Reshaping a minibinder against a BlaI/MecI/CopY family regulator

The starting design is a 93-residue minibinder that rests its second helix and part of its sheet on a mostly helical face of the target, a BlaI/MecI/CopY family transcriptional regulator from Bacteroidales. All structures and outcomes here are computed by a prediction model, with nothing measured in a lab.

Target sequence: MEEITKAQEEILRALWEVKEGAVSDVLNNLPDPKPAYTTVATVIKVLERKGYVSHKTYGKTHVFFRK

Starting design: GEEEVAEFRFDDITLIIRFDDDNRLNLTLDMNGDRLTITMPAKNRDIFERLIEIVKEGIEEGRDPEDILTYLALELDKLKKEDDDITIEFDDD

Structure prediction before any mutation:
Amino acid sequence: MEEITKAQEEILRALWEVKEGAVSDVLNNLPDPKPAYTTVATVIKVLERKGYVSHKTYGKTHVFFRK
Amino acid sequence: GEEEVAEFRFDDITLIIRFDDDNRLNLTLDMNGDRLTITMPAKNRDIFERLIEIVKEGIEEGRDPEDILTYLALELDKLKKEDDDITIEFDDD
Repeated sequence: MEEITKAQEEILRALWEVKEGAVSDVLNNLPDPKPAYTTVATVIKVLERKGYVSHKTYGKTHVFFRK
Repeated sequence: GEEEVAEFRFDDITLIIRFDDDNRLNLTLDMNGDRLTITMPAKNRDIFERLIEIVKEGIEEGRDPEDILTYLALELDKLKKEDDDITIEFDDD
């Protein structure tokens, strides 16, 4: 669980800060200048594939949280 | 118009490359139904080919697919800020 990129670490930290959130919640917790929504969404899914993140679905919205 | 399509698979990720007659270049990464799609005009062919090369080099170097995708996403973020004609879409399943 030790080899993640700096960008991946930043998004994990933001997710920890918000406890759980949609992509936009994570994005809003990142420092300026903020990355694009699609960048954050992509890295969140990467972290999910790596096993660091999971989600719950409420209607059409995915709410992500750290495992 | 006519399309040229190439497809590459690594792990459970599929890279689909399309060149169409409308002078548009399309790169799609399908991650088990989640799709990152990059579209740009043919004038940006050098940038498009650079993105493909980043993916190919990462694969050849034995990098984890996840780290290749993260690097690609970061490069696209920079390019999008410099060129409004590049469209990036993420569609999660």

Along binder helix 2, L69, A73 and L74 lie against target V46, T42 and A7, while D67 and T70 hydrogen-bond to target Q8. From strand 5, binder I88 and F90 meet target T38. Acidic residues face a basic patch: binder D11, D12 and E66 form salt bridges with target R49, D34 with target K45, and D67 with target K50. Every mutation is made in the binder, and each trial is compared with the working design, the best so far.

Trial 1 is L74W/D77W. L74 touches target A7, while D77 lies against target P35 and hydrogen-bonds to T39 and the A36 backbone. The pair scores below the starting design. The model cannot place this binder reliably; perhaps two bulky rings a helical turn apart do not fit.

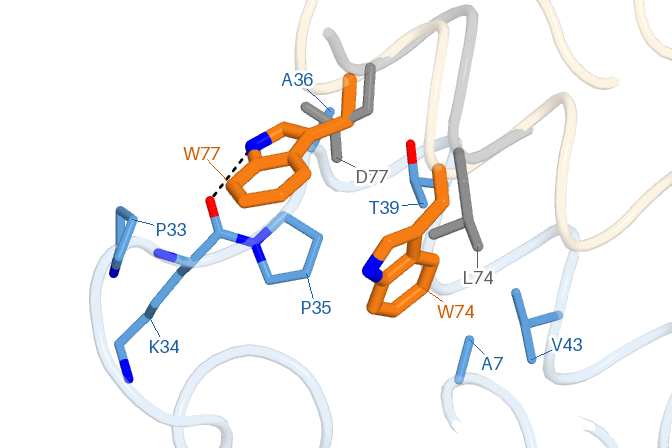
L74W/D77W near target A7, P35, A36 and T39, with old side chains gray, new ones orange and target residues blue. These views use one predicted model apiece and draw its polar contacts as dashes; a bond that most other predictions lack is treated as absent in the text.

Trial 2, L69V/D77I, changes the leucine on target V46 and the aspartate beside target P35. It is predicted to be strongly deleterious, and no dependable pose emerges. Valine has less reach and isoleucine cannot make side-chain hydrogen bonds, so either could be responsible.

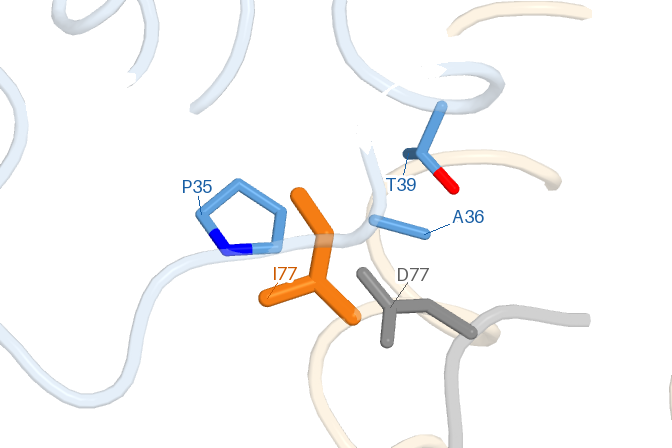
D77I beside target P35, A36 and T39.

Trial 3 is K56R/L74Y. K56, in helix 1, has no lasting target contact, and L74 touches only target A7. The variant scores far above the starting design and becomes the working design. Y74 spans target A7, P35 and T39, and the binder's A73 backbone gains a hydrogen bond to T39, while R56 stays out of the interface. The ring plausibly covers surface that leucine cannot, though neither mutation is tested alone.

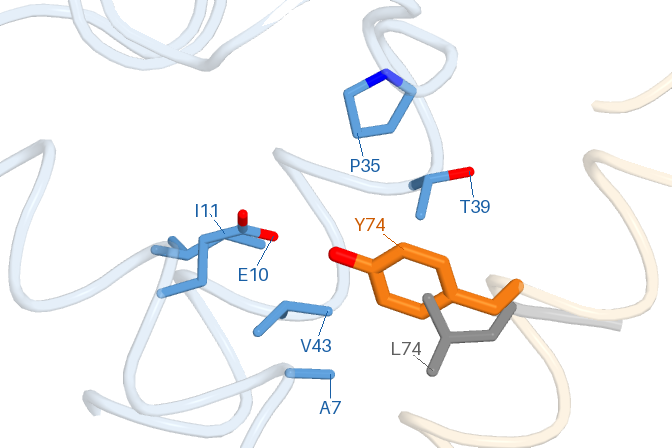
L74Y among target A7, I11, P35, T39 and V43.

Trial 4 is E66D/F90L. E66 lies against target V46, R49 and K50, and F90 against target T38, A41 and K45. By the model, this variant is less likely to bind. D66 keeps the R49 salt bridge but leaves K50, and L90 reaches only A41. Losing the ring's broad coverage may be the cost.

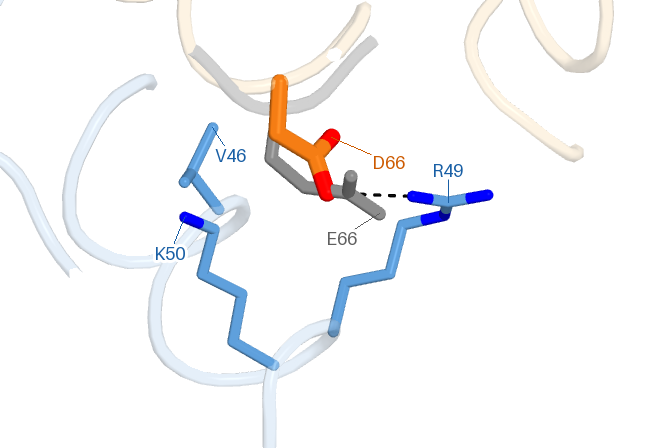
E66D beside target V46, R49 and K50.

Trial 5, E66Q/F90W, replaces the same glutamate at target R49 and the same ring over target A41. It scores below the working design. Q66 keeps its neighbors but forms no salt bridge, W90 touches only target K45, and binder D12 and I13 lose R49. The missing charge, the oversized ring or both may matter.

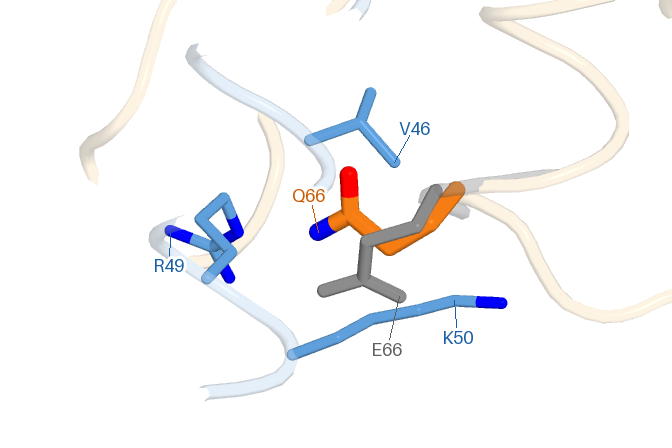
E66Q with target V46, R49 and K50.

Trial 6 is D77E/I88K. D77 now rests on target P35 and A36, and I88 on target T38. The prediction is strongly deleterious. E77 holds those contacts and hydrogen-bonds to target T39, but K88 lets go of T38, suggesting that a charged side chain is a poor partner for the threonine's methyl group.

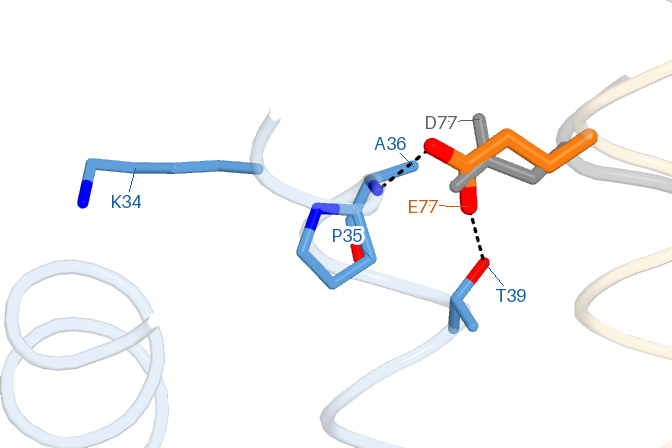
D77E near target K34, P35, A36 and T39.

Trial 7, D92L, changes a residue in the binder's tail that only grazes target H62. It is predicted to be beneficial and is carried forward. L92 settles against target K45, H62 and F64, and the binder's D93 backbone gains a hydrogen bond to H62. Two rings and the hydrocarbon stem of a lysine probably suit leucine better than a carboxylate, which prefers water.

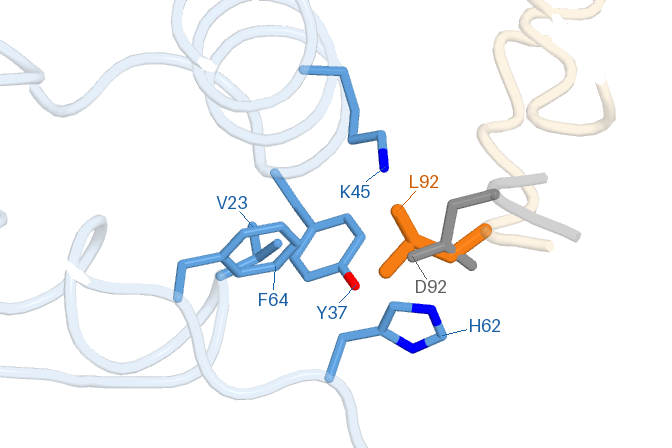
D92L among target V23, Y37, K45, H62 and F64.

Trial 8, F90R, replaces a ring that now covers target T38, A41, T42 and K45. The variant scores far below the working design. R90 finds no stable partner, binder D11 loses its salt bridge, and binder L92 leaves target H62. The site seems to need nonpolar packing, and K45 may also repel arginine.

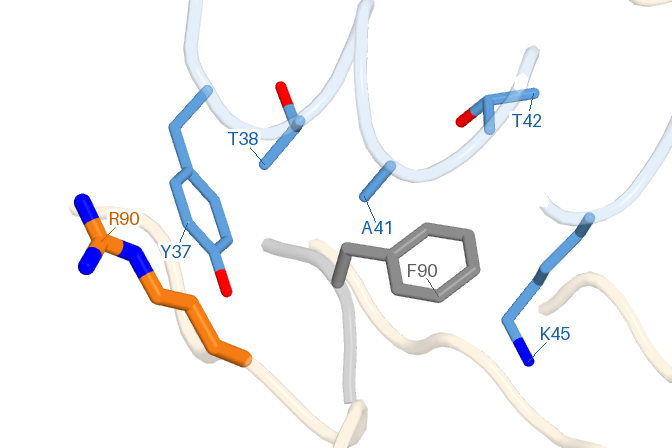
F90R facing target T38, A41, T42 and K45.

Trial 9 is M31L/I88M. M31, in strand 3, makes no regular target contact, and I88 touches target T38. The pair is predicted to be deleterious. M88 keeps T38 and L31 engages target R49, but binder D11, D12 and I13 all lose that arginine. The new contacts apparently do not repay those displaced.

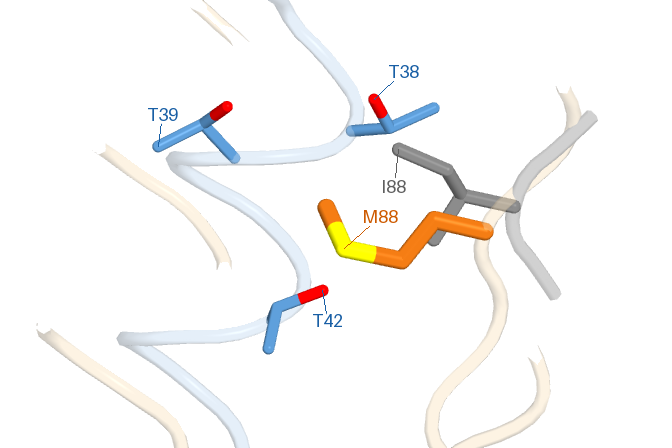
I88M near target T38, T39 and T42, with the old binder laid onto the new pose.

Trial 10, Y71F, removes a hydroxyl from a helix 2 residue outside the interface. It is predicted to be neutral and is not kept. F71 also stays clear of the target, so the hydroxyl probably matters little.

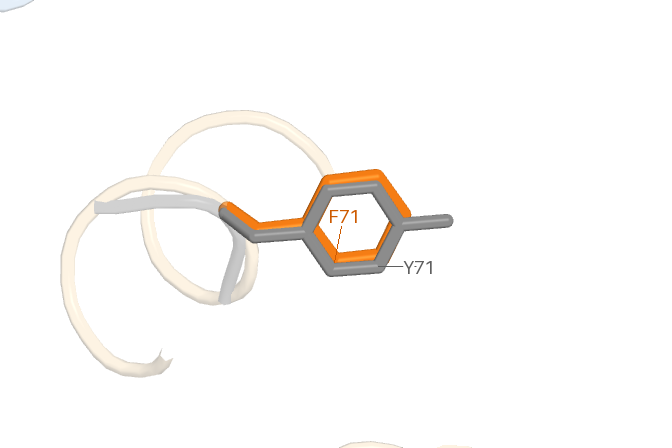
Y71F, with no target residue close enough to draw.

Trial 11 is K78D/I88M. K78, in helix 2, has no lasting partner on the target, while I88 sits on target T38. The model finds binding far less likely. M88 only brushes T38, D78 finds no partner, and the binder's tail loses its hold on target H62. Looser packing or an indirect effect of the charge reversal could be at work.

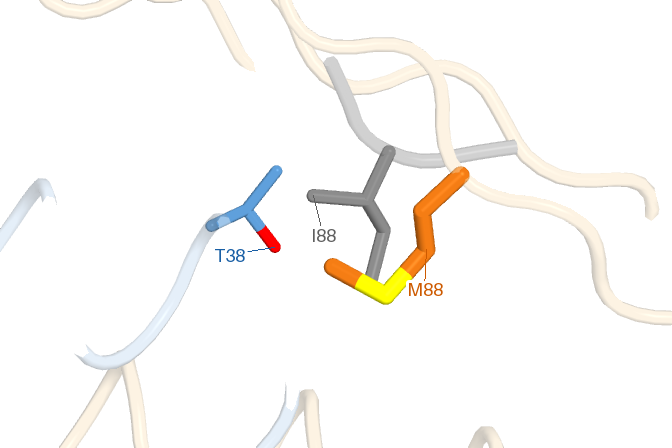
I88M beside target T38.

Trial 12 is Y74M/L92P. Y74 covers target A7, P35 and T39, and L92 covers target K45, H62 and F64. This scores far below the working design, and its placement is uncertain. Methionine lacks a flat ring and proline constrains the backbone, so two patches may suffer together.

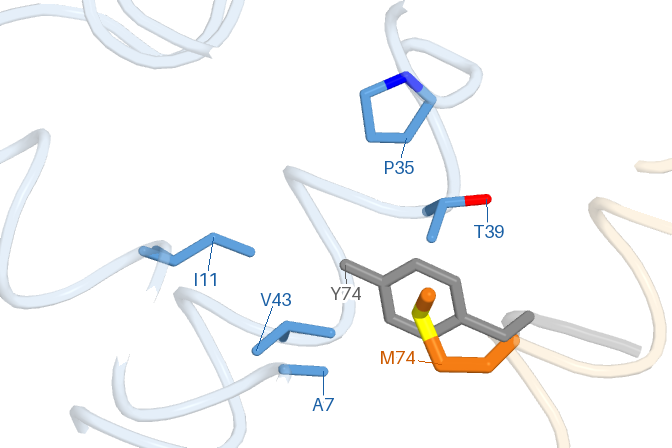
Y74M among target A7, I11, P35, T39 and V43.

Trial 13 is E66D/E89S. E66 pairs with target R49, and E89, in strand 5, skims target T38. The pair scores above the working design, and both mutations are kept. D66 retains the glutamate's contacts, S89 still skims T38, and binder D64 gains a salt bridge to target K50. That bridge may help, though neither mutation can be credited alone. Trial 4 has both E66D and this bridge, which points toward F90L as the problem there.

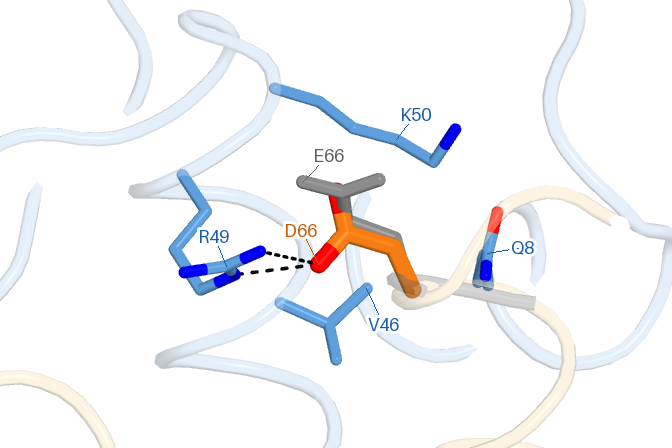
E66D near target Q8, V46, R49 and K50.

Trial 14, D64S/I88M, alters the loop residue paired with target K50 and the isoleucine on target T38. It is predicted to be strongly deleterious. M88 still touches T38, but S64 has no partner, and binder D11 and I13 lose target R49. Removing an acid near target E2 might ease repulsion, but seemingly too little to offset the losses.

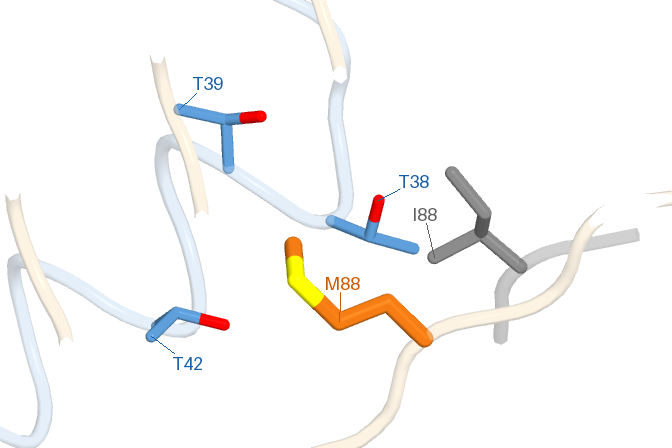
I88M with target T38, T39 and T42.

Trial 15 is L36K/I88V. Binder L36, in strand 4, lightly touches target T38 and T42, and I88 rests on T38. By the model, the variant is far less likely to bind, and it has no trustworthy pose. A partly buried charge or valine's shorter reach could explain this.

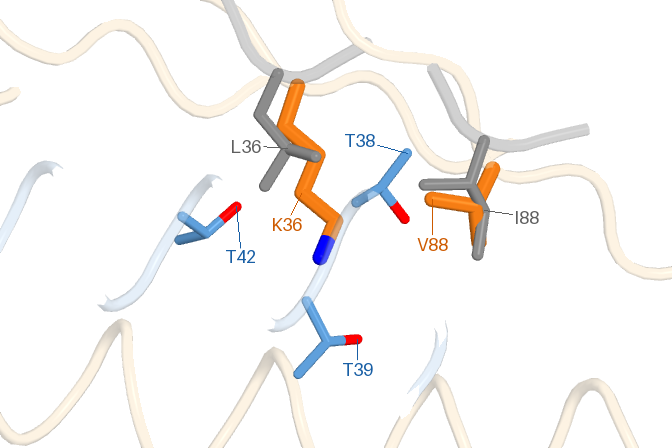
L36K/I88V facing target T38, T39 and T42.

Trial 16, L51W/I88M, changes a helix 1 residue away from the interface along with the partner of target T38. It scores below the working design. M88 keeps T38 and W51 stays off the target, yet binder L69 loses target V46 and binder D77 no longer packs against target A36. A shift of helix 2 is one possible cause.

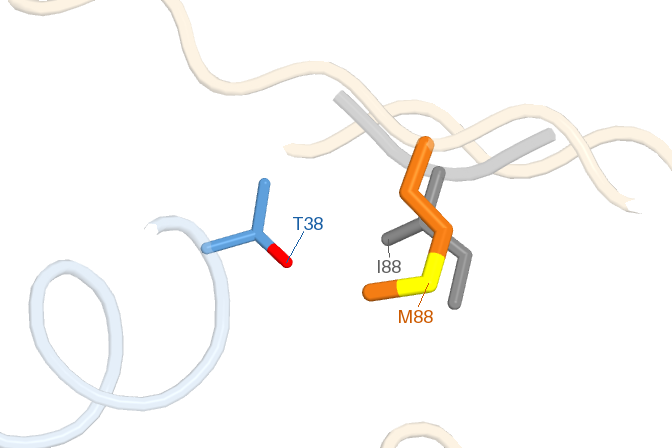
I88M next to target T38.

Trial 17 is M31L alone, at a position without regular target contact. The prediction is strongly deleterious. L31 touches target R49, binder D11 loses its salt bridge there, and the tail loses contacts with target H62 and F64. As in trial 9, the branched side chain seems to disturb the arrangement around R49.

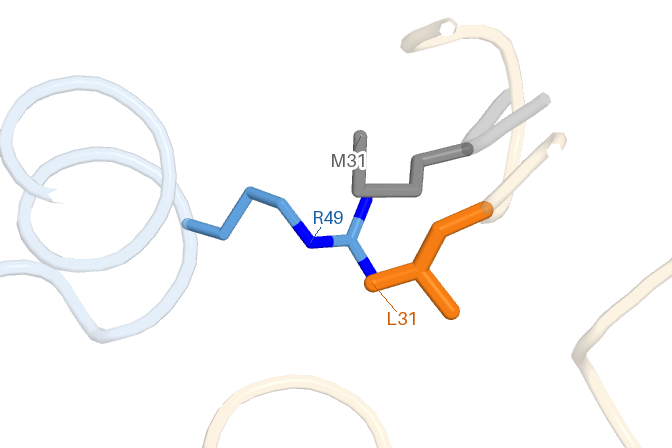
M31L beside target R49, with the old binder laid onto the new pose.

Trial 18, L72I/K81R, changes two helix 2 residues, neither in consistent contact with the target. It scores far below the working design. R81 hydrogen-bonds to the backbone of target K34, but binder L69, L92 and D93 lose target V46, F64 and H62, respectively. Isoleucine suits helices less well than leucine, though the contacts do not reveal the cause.

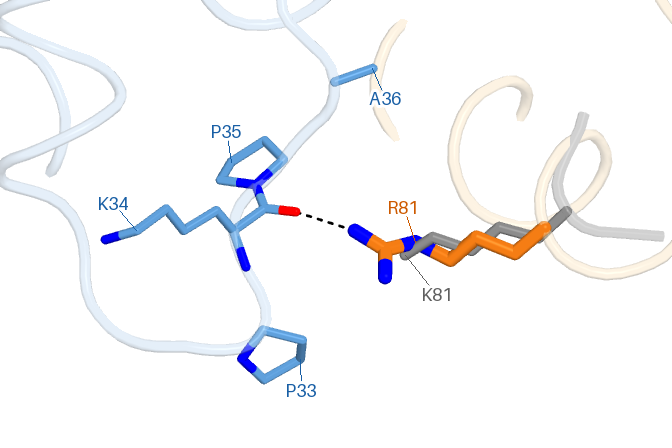
K81R near target P33, K34, P35 and A36.

Trial 19 is D22G/D93N. D22 lies in a loop off the interface, and the D93 backbone hydrogen-bonds to target H62. The pair scores about level with the working design and is not kept. N93 makes the same bond, as expected when the backbone supplies it.

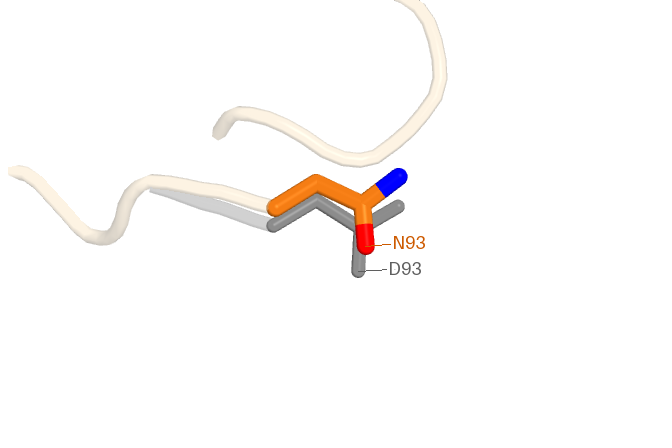
D93N, with no target residue near enough to draw.

The best design overall comes from trial 13 and carries K56R/E66D/L74Y/E89S/D92L. It scores far above the start, and its interface is predicted with confidence.

Final design: GEEEVAEFRFDDITLIIRFDDDNRLNLTLDMNGDRLTITMPAKNRDIFERLIEIVREGIEEGRDPDDILTYLAYELDKLKKEDDDITISFDLD

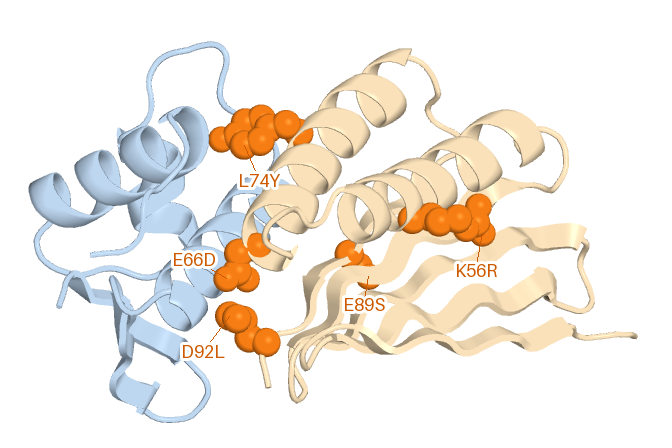
The final complex, with the target pale blue, the binder pale orange and side chains that differ from the start as orange spheres.

Against this target, the predictions favor well-fitted packing bordered by acids. The preferred binder has tyrosine at 74 over target A7, P35 and T39, phenylalanine at 90 across target T38, A41, T42 and K45, and leucine at 92 against target H62 and F64. It keeps leucine at 69, aspartate at 77 and isoleucine at 88, although replacements there are tried only in pairs. Acids at binder positions 11, 12, 34, 64, 66 and 67 meet target K45, R49 and K50.

The predictions disfavor variants that put positive charge at binder positions 36, 88 or 90, resize the side chain at 90, remove the acid at 64 or 66, or place leucine at 31. They also caution against gaining a new contact at the expense of established ones around target R49 and H62.